# A nanobody against the strand edge of a DUF6894 protein

The edge of a β-sheet poses two chemical problems at once. Its backbone groups need precisely placed hydrogen-bond partners, while the neighbouring side chains need a surface that complements their shape and polarity. Here the target was a DUF6894 domain-containing protein from Devosia, whose site mixed aromatic, aliphatic and acidic residues across strands and loops.

Target sequence: MPRYFFHVVNGEFLPDAEGMEIDALDRVKAEAIRVAGEMIRDQGFKLWQTGRYDMYVVDEQNRTQLKLSFEAEDLTGELSGEPDTAMKGTG

Starting nanobody: EVQLVESGGGLVQPGRSLTLSCAASGFTVSTYVMGWYRQAPGKQRELVALIWNNFTLYADSVKGRFTISRDNAKNSIYLQMNSLRPEDTALYYCAKSPSDNKRFSINDAVYWGQGTQVTVSS

Backbone model:
């Protein structure tokens, strides 16, 4: 049965050395969503601190098969004048 | 005793290429998370690329231009830097994670070399 490894980057690098045997790509995708969702939920404000959560699903040949990404951006400080927050034509 | 010796830096024109090397001793590079970090004057040190097993990760600013690689026989890692830009100017450090195949903070203190300077200017 194929084995997949679910490496996470969220301000930290969290390698999955054990992996999980899953015999269908659709089930791999479902597991990735389930685990990432649970981690983000359980870790509270960490996504706000790091701004990004990436999960890389890697096969036994160490090829990245899937990537799942979440972004969080705290815009409460946008009044500080960051140029990249302006729309073209200014509002 | 852990040692990391970076080399291959220099002064180059924009659009050119460089290959950085990091020779490691006191540990086996293939059992750790290894990476390249860079620090420009007055800036915070940032991750450029990391490698663990066959998994690689790149900063968005260098994706498609830089490639990290490992040579287990020479106990070394490399950073191939193509299409260099002035903003790539920095002191580049080779880094080793604190423990083998273990979680570590990308921003935490790790073992560092002395660094190799890369300067991209016309």
């Amino acid at each position: 049965m194929p084995r997949y490894f679910f490496h996470v980057v969220n301000g930290e690098f969290l390698p999955d050395a054990e992996g999980m045997e899953i015999d269908a790509l659709d089930r791999v995708k479902a597991e990735a969503i389930r685990v990432a969702g649970e981690m983000i939920r359980d870790q509270g404000f960490k996504l706000w601190q790091t701004g990004r959560y990436d999960m890389y699903v890697v096969d036994e040949q160490n090829r990245t098969q899937l990537k799942l990404s979440f972004e969080a951006e705290d815009l409460t400080g946008e009044l500080s004048g960051e140029p990249d927050t302006a729309m073209k034509g200014t509002g | 005793e852990v040692q990391l010796v970076e080399s291959g830096g220099g002064l180059v024109q924009p659009g050119r290429s460089l290959t950085l090397s990091c020779a490691a001793s006191g540990f086996t590079v293939s059992t750790y998370v290894m990476g390249w970090y860079r620090q420009a004057p007055g800036k915070q040190r940032e991750l450029v690329a990391l490698i663990w097993n066959n998994f690689t990760l790149y900063a968005d600013s260098v994706k498609g231009r830089f490639t990290i690689s490992r040579d287990n026989a020479k106990n070394s890692i490399y950073l191939q830097m193509n299409s260099l830009r002035p903003e790539d100017t920095a002191l580049y450090y080779c880094a080793k994670s604190p423990s083998d195949n273990k979680r570590f903070s990308i921003n935490d203190a790790v073992y560092w070399g002395q660094g190799t300077q890369v300067t991209v200017s016309s």

All structures were computed, and every gain or loss in binding describes how a structure predictor rated the interface, with nothing measured. Numbering runs sequentially along each chain and follows no antibody scheme. Each step altered the template, meaning the best design up to that point.

In the starting model, the binder's CDR1 and CDR2 loops gathered around target F13, with CDR2 also reaching target H7, Y56 and V58. CDR3 formed backbone hydrogen bonds with target G11 and F13.

## CDR2 and CDR3 along the target strand

Step 1 combined W52H, L57V and R103E. Binder W52 had touched target H7, F13, P15 and A17, and binder L57 had met target V9 and Y56. Binder R103 had lain against target L14 and formed a salt bridge with target E12. The variant underperformed in silico and could not be placed reliably on the target. A smaller ring at 52 or charge repulsion at 103 could have been responsible, but the effects were not separable.

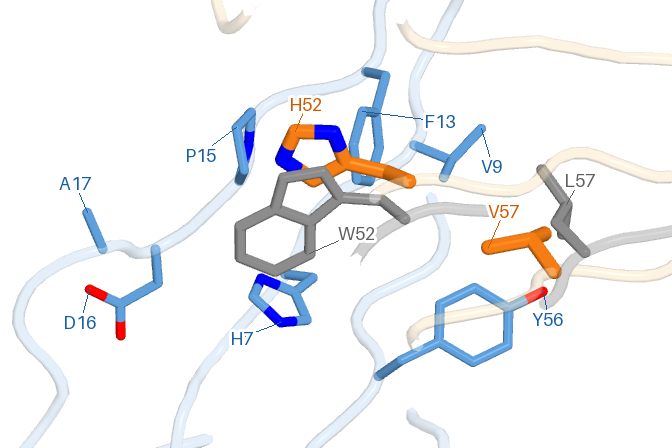
W52H and L57V near target H7, V9, F13 and Y56, with old side chains gray, new ones orange and target residues blue. Throughout, dashed lines are the polar contacts of just the one model drawn; the text counts only contacts that most of the models share.

Step 2 made F104M and I106T in CDR3. Binder F104 had rested against target F13 and binder I106 against target G11 and E12, each also supplying a backbone hydrogen bond. Predicted binding improved, and this became the template. Both backbone bonds survived, and T106 added a hydrogen bond to the backbone of target G11. M104 lacked the old ring's packing, and binder L57 lost contact with target V9. An aromatic residue at 104 therefore seemed dispensable, although neither change could be credited alone.

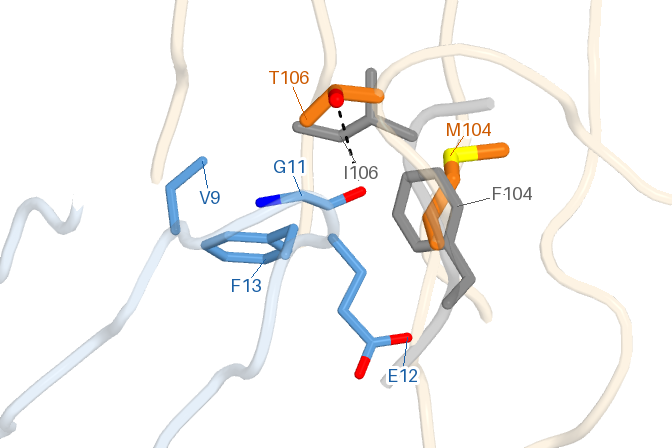
F104M and I106T beside target V9, G11, E12 and F13.

Step 3 tried L50F, enlarging a CDR2 leucine that touched target F13. Predicted binding was reduced. The new ring still met F13, but the binder shifted and its T106 lost contact with target E12, suggesting that the extra bulk fitted poorly in these surroundings.

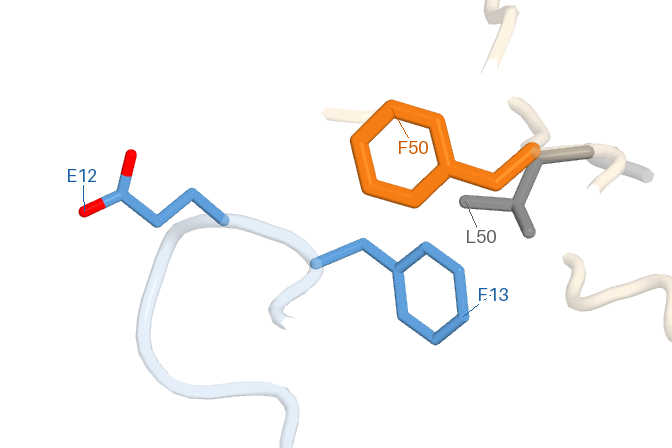
L50F with target E12 and F13.

In step 4, K102G removed a CDR3 side chain that had leaned on target P15. This variant outperformed the template in silico and replaced it. Glycine only grazed target F13 and P15, but binder N101 now reached target A17, and binder R103 settled against target E12. Glycine permits backbone angles that other residues resist, which may have let its neighbours approach the target.

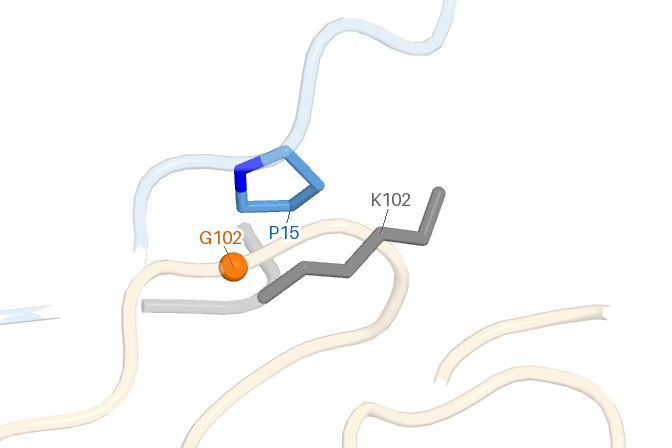
K102G next to target P15.

## The cluster around target F13

Step 5 brought together W52N, N54T and N101W. Binder W52 had covered target H7, F13, P15 and A17, binder N54 had touched and hydrogen-bonded to target N62, and binder N101 had met target A17. Predicted binding fell sharply, and no dependable arrangement of the complex emerged. Loss of the broad indole at 52 was a plausible cause, though the other changes could also have contributed.

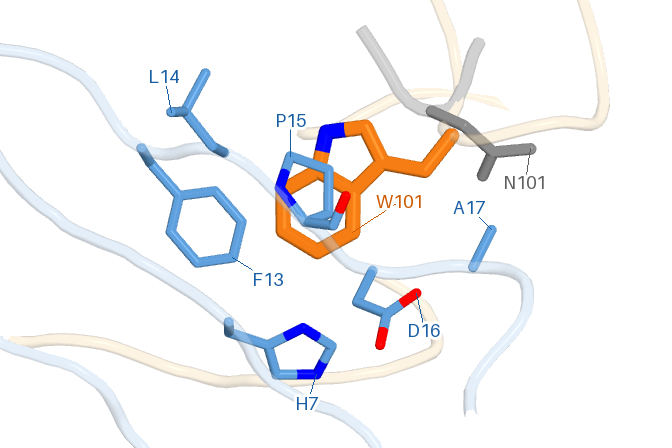
N101W, overlaid on the template's pose, near target F13, P15, D16 and A17.

Step 6 combined V33L, L50E and N101L. Binder V33 and L50 had both contacted target F13, while binder N101 lay against target A17. The variant underperformed badly in silico, leaving its position on the target uncertain. Burying a carboxylate beside a phenyl ring is costly, which made L50E a reasonable but unproven suspect.

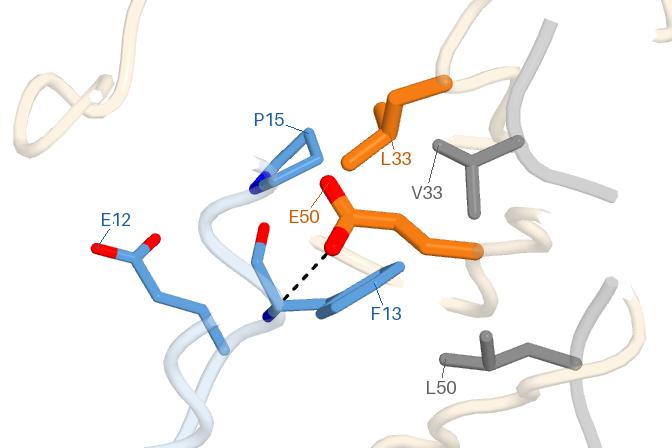
V33L and L50E beside target E12, F13 and P15.

Step 7 returned to L50F, again replacing the leucine against target F13, now in a template containing G102. Predicted binding was greatly reduced. F50 kept the contact with F13, but binder N101 parted from target A17. With these neighbours, the larger ring may have disturbed the fit elsewhere.

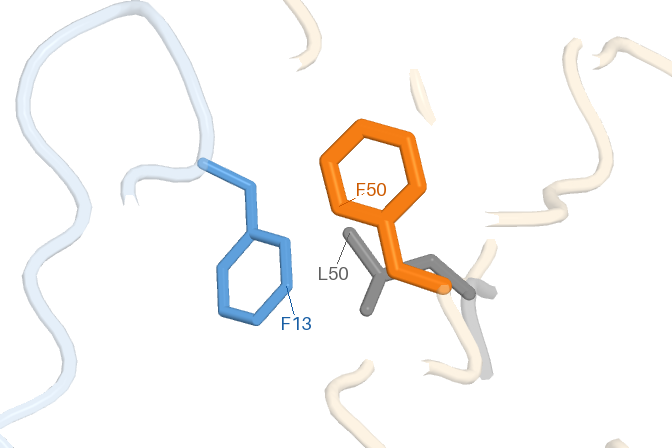
L50F against target F13.

Step 8 joined L50F to V33T and T106I. Binder V33 and L50 had flanked target F13, and binder T106 had touched target G11 and E12 while hydrogen-bonding to G11. The combination outperformed the template in silico, and all three changes were carried forward.

Binder T33 and F50 both met target F13. Binder I106 gave up threonine's extra hydrogen bond, kept the backbone one and reached target V9. Meanwhile binder N101 lost target A17, and binder R103 lost its salt bridge to target E12. T33 may have accommodated the ring, or isoleucine's nonpolar contact may have outweighed its cost. Either way, a change that was unfavourable alone could belong to a favourable set.

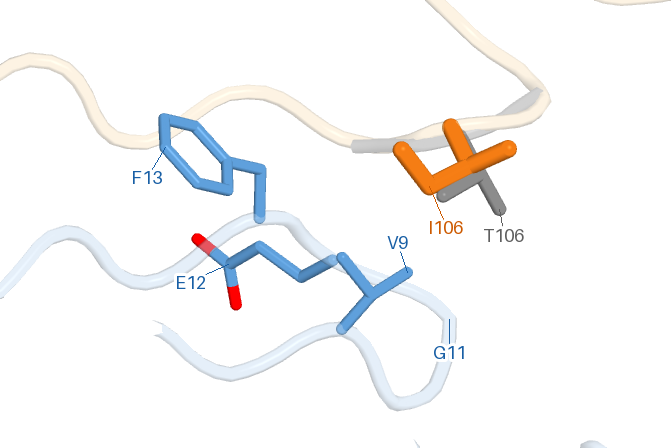
T106I among target V9, G11, E12 and F13.

## The sheet face and its edge

Step 9 tested L57I, where the binder's leucine lay against target Y56. Predicted binding declined. Isoleucine still touched Y56, but binder N54 no longer nestled against target N62. Branching closer to the backbone may have nudged CDR2.

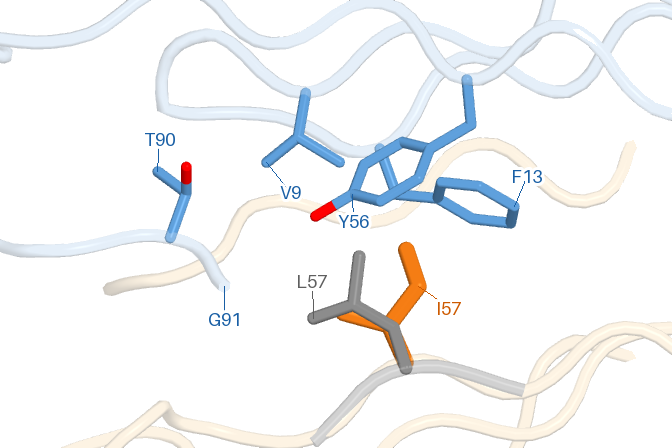
L57I near target V9, F13 and Y56.

Step 10 introduced M104W at a binder residue whose backbone paired with that of target F13. The variant underperformed in silico. Tryptophan preserved the hydrogen bond without gaining any packing, and binder I106 lost target V9. Its bulk probably unsettled the loop for no return.

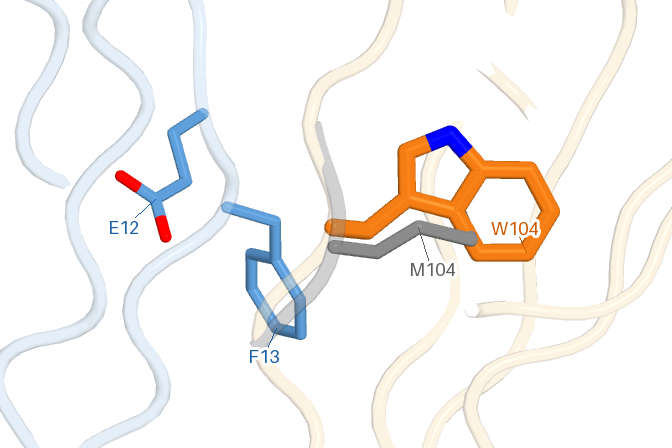
M104W beside target E12 and F13.

Step 11 made F55H. Binder F55 had sat among target H7, F13, Y56 and V58, with a backbone hydrogen bond to target N62. Predicted binding dropped steeply, and the model gave no trustworthy placement. Histidine is aromatic but smaller and more polar, so this single change suggested that the patch needed a hydrophobic ring.

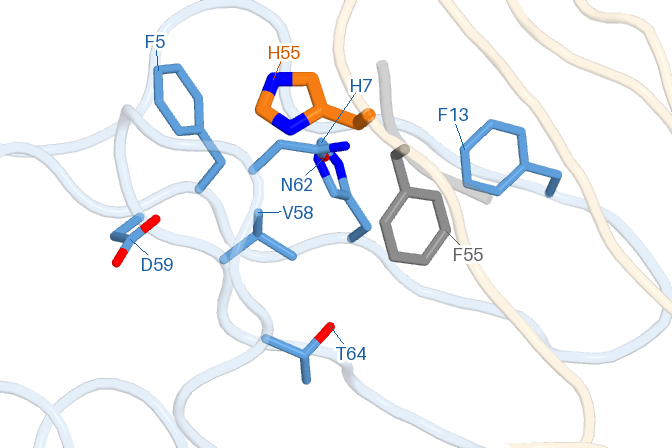
F55H with target H7, F13, V58 and N62.

Step 12 paired F50Y with I106L. Binder F50 had touched target F13, and binder I106 had spanned target V9, G11 and E12. The pair reduced predicted binding. Y50 still met F13, while L106 retained only its contact and backbone bond with G11. Either the added hydroxyl or the reshaped aliphatic chain might have altered the fit.

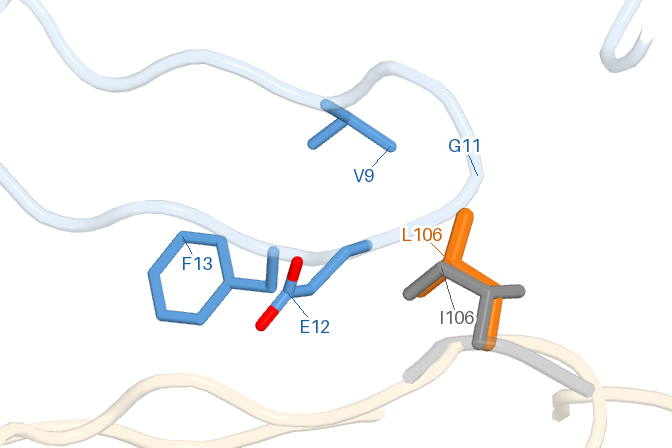
I106L near target V9, G11, E12 and F13.

In step 13, W52V replaced the binder's indole lying across target H7, F13, P15 and A17. The variant underperformed by a wide margin in silico, with no reliable binding geometry. Valine is hydrophobic too, so the likely deficit was the large, flat surface needed to bridge those residues.

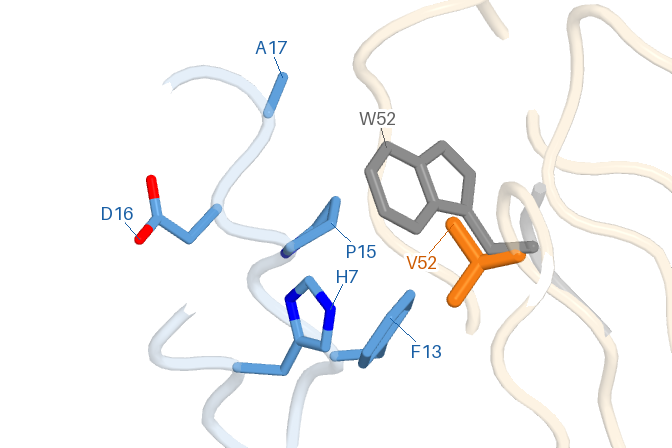
W52V, overlaid on the template's pose, near target H7, F13, P15 and A17.

## The flanks near target G11, N62 and Y56

Step 14 combined N54A and I106L. Binder N54 had contacted target N62, and binder I106 had touched target V9, G11 and E12. Predicted binding was essentially unchanged, so the template stayed. Both replacements kept these contacts and the backbone hydrogen bonds to N62 and G11. Because position 54 bonded through its backbone, its amide side chain was probably unnecessary.

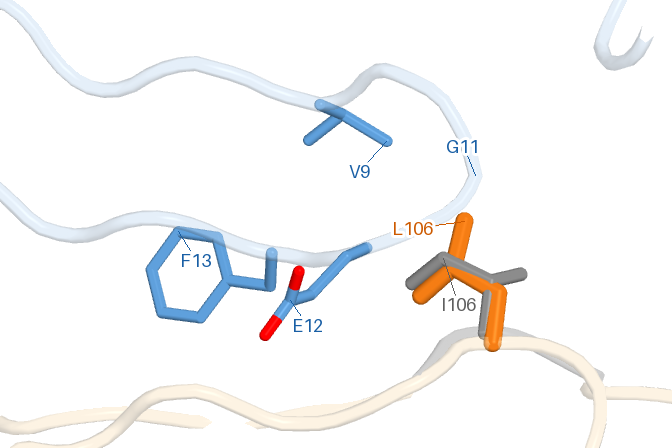
I106L alongside target V9, G11, E12 and F13.

Step 15 isolated I106L, exchanging the same isoleucine against target V9, G11 and E12. It roughly matched the template in silico and was not adopted. Leucine reproduced the contacts and the backbone bond. This implied that N54A had been close to neutral, and that the loss in step 12 had come from F50Y, alone or in concert with leucine.

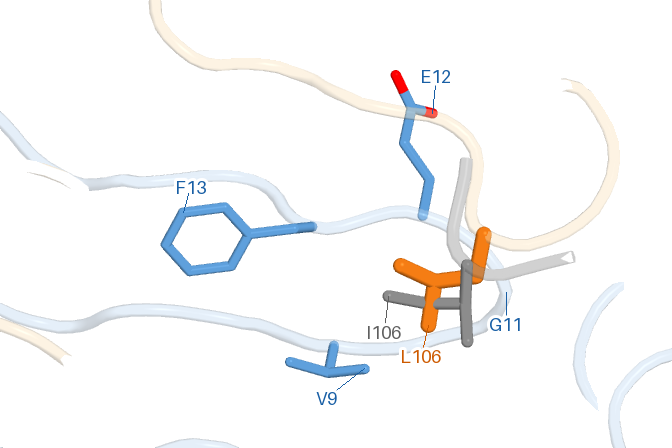
I106L with target V9, G11, E12 and F13.

Step 16 tried S105Y, where the binder's serine only brushed target G11 and E12. Predicted binding stayed about level, and the template was retained. Tyrosine lay against target E12, and binder R103 regained its salt bridge to that residue. Such interactions may have earned little because they competed with water.

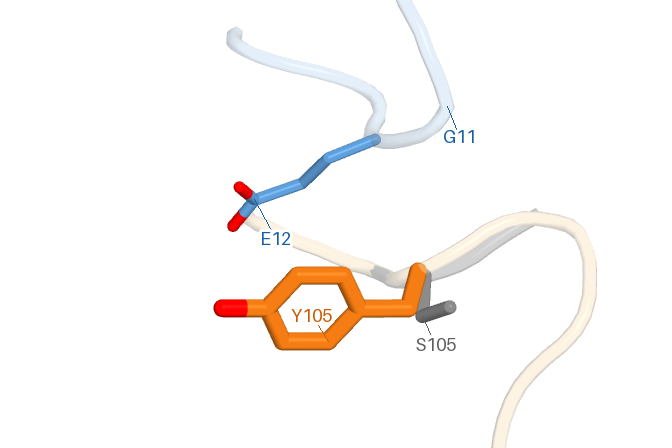
S105Y beside target G11 and E12.

Step 17 made N54V and S105N, altering the binder's contact with target N62 and its glancing approach to target G11 and E12. The variant underperformed in silico. V54 kept the contact and backbone bond, and N105 remained peripheral, so the contacts did not explain the loss.

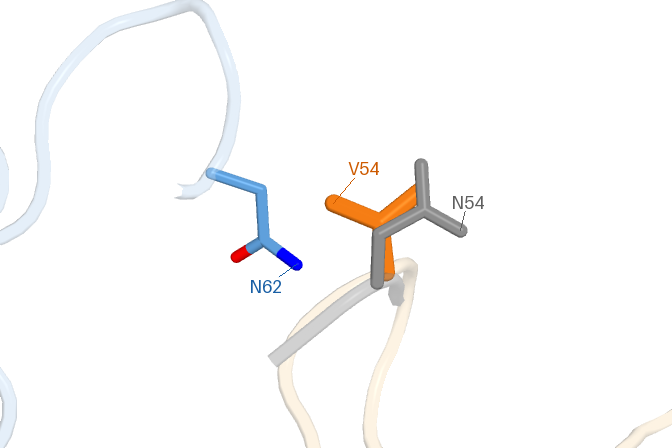
N54V next to target N62.

Step 18 combined F50L and L57R, at binder residues touching target F13 and Y56 respectively. Predicted binding was reduced. L50 still met F13, while R57 touched target V9 and Y56, hydrogen-bonded to Y56 and formed a salt bridge with target D54. The cost of desolvating arginine, or the smaller side chain at 50, may have outweighed these additions.

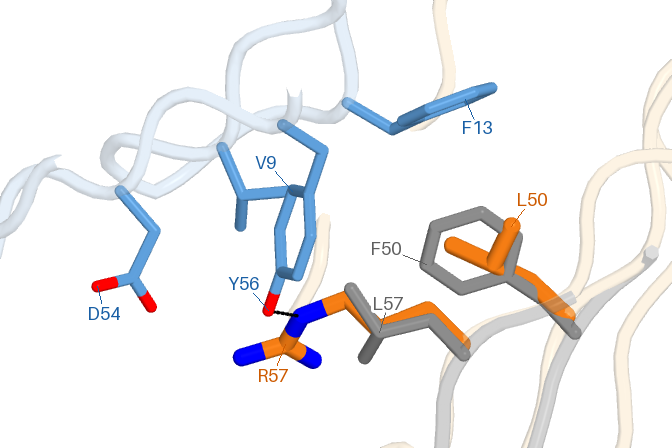
F50L and L57R with target V9, F13, D54 and Y56.

## The interface as a whole

The best design was the variant from step 8, which differed from the start by V33T, L50F, K102G and F104M. It far outperformed the starting nanobody in silico, although its interface was predicted with only moderate confidence.

Final sequence: EVQLVESGGGLVQPGRSLTLSCAASGFTVSTYTMGWYRQAPGKQRELVAFIWNNFTLYADSVKGRFTISRDNAKNSIYLQMNSLRPEDTALYYCAKSPSDNGRMSINDAVYWGQGTQVTVSS

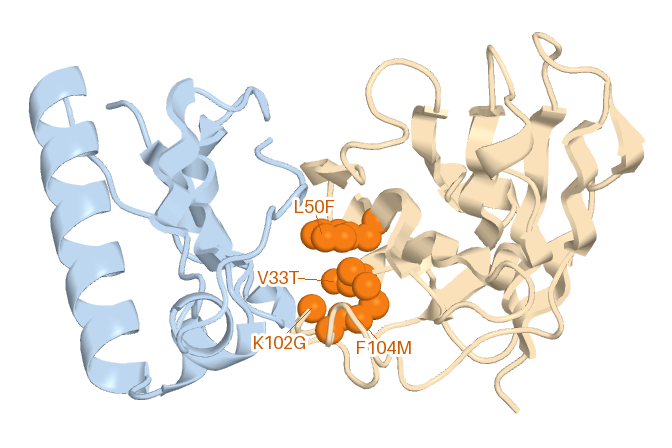
The final complex, with the target pale blue, the binder pale orange and side chains that differ from the start as orange spheres.

The predictions favoured large hydrophobic rings around target H7 and F13, above all binder W52 and F55. Valine at 52 or histidine at 55 was enough to cause a large predicted loss. Binder T33 and F50 completed the cluster, but introducing F50 was favoured only together with T33 and I106, and variants with glutamate or tyrosine at 50 fared worse. Against target Y56, leucine was preferred to isoleucine at binder position 57.

Along the strand edge, the favoured designs kept backbone hydrogen bonds from binder positions 104 and 106 to target F13 and G11. The models preferred glycine to lysine at 102 and methionine to bulky tryptophan at 104, and accepted isoleucine or leucine at 106. They also tolerated alanine at binder position 54 and tyrosine at 105. Variants that added salt bridges brought no predicted gain, so the computed priorities were to preserve the aromatic cluster, keep the backbone pairing and avoid crowding either.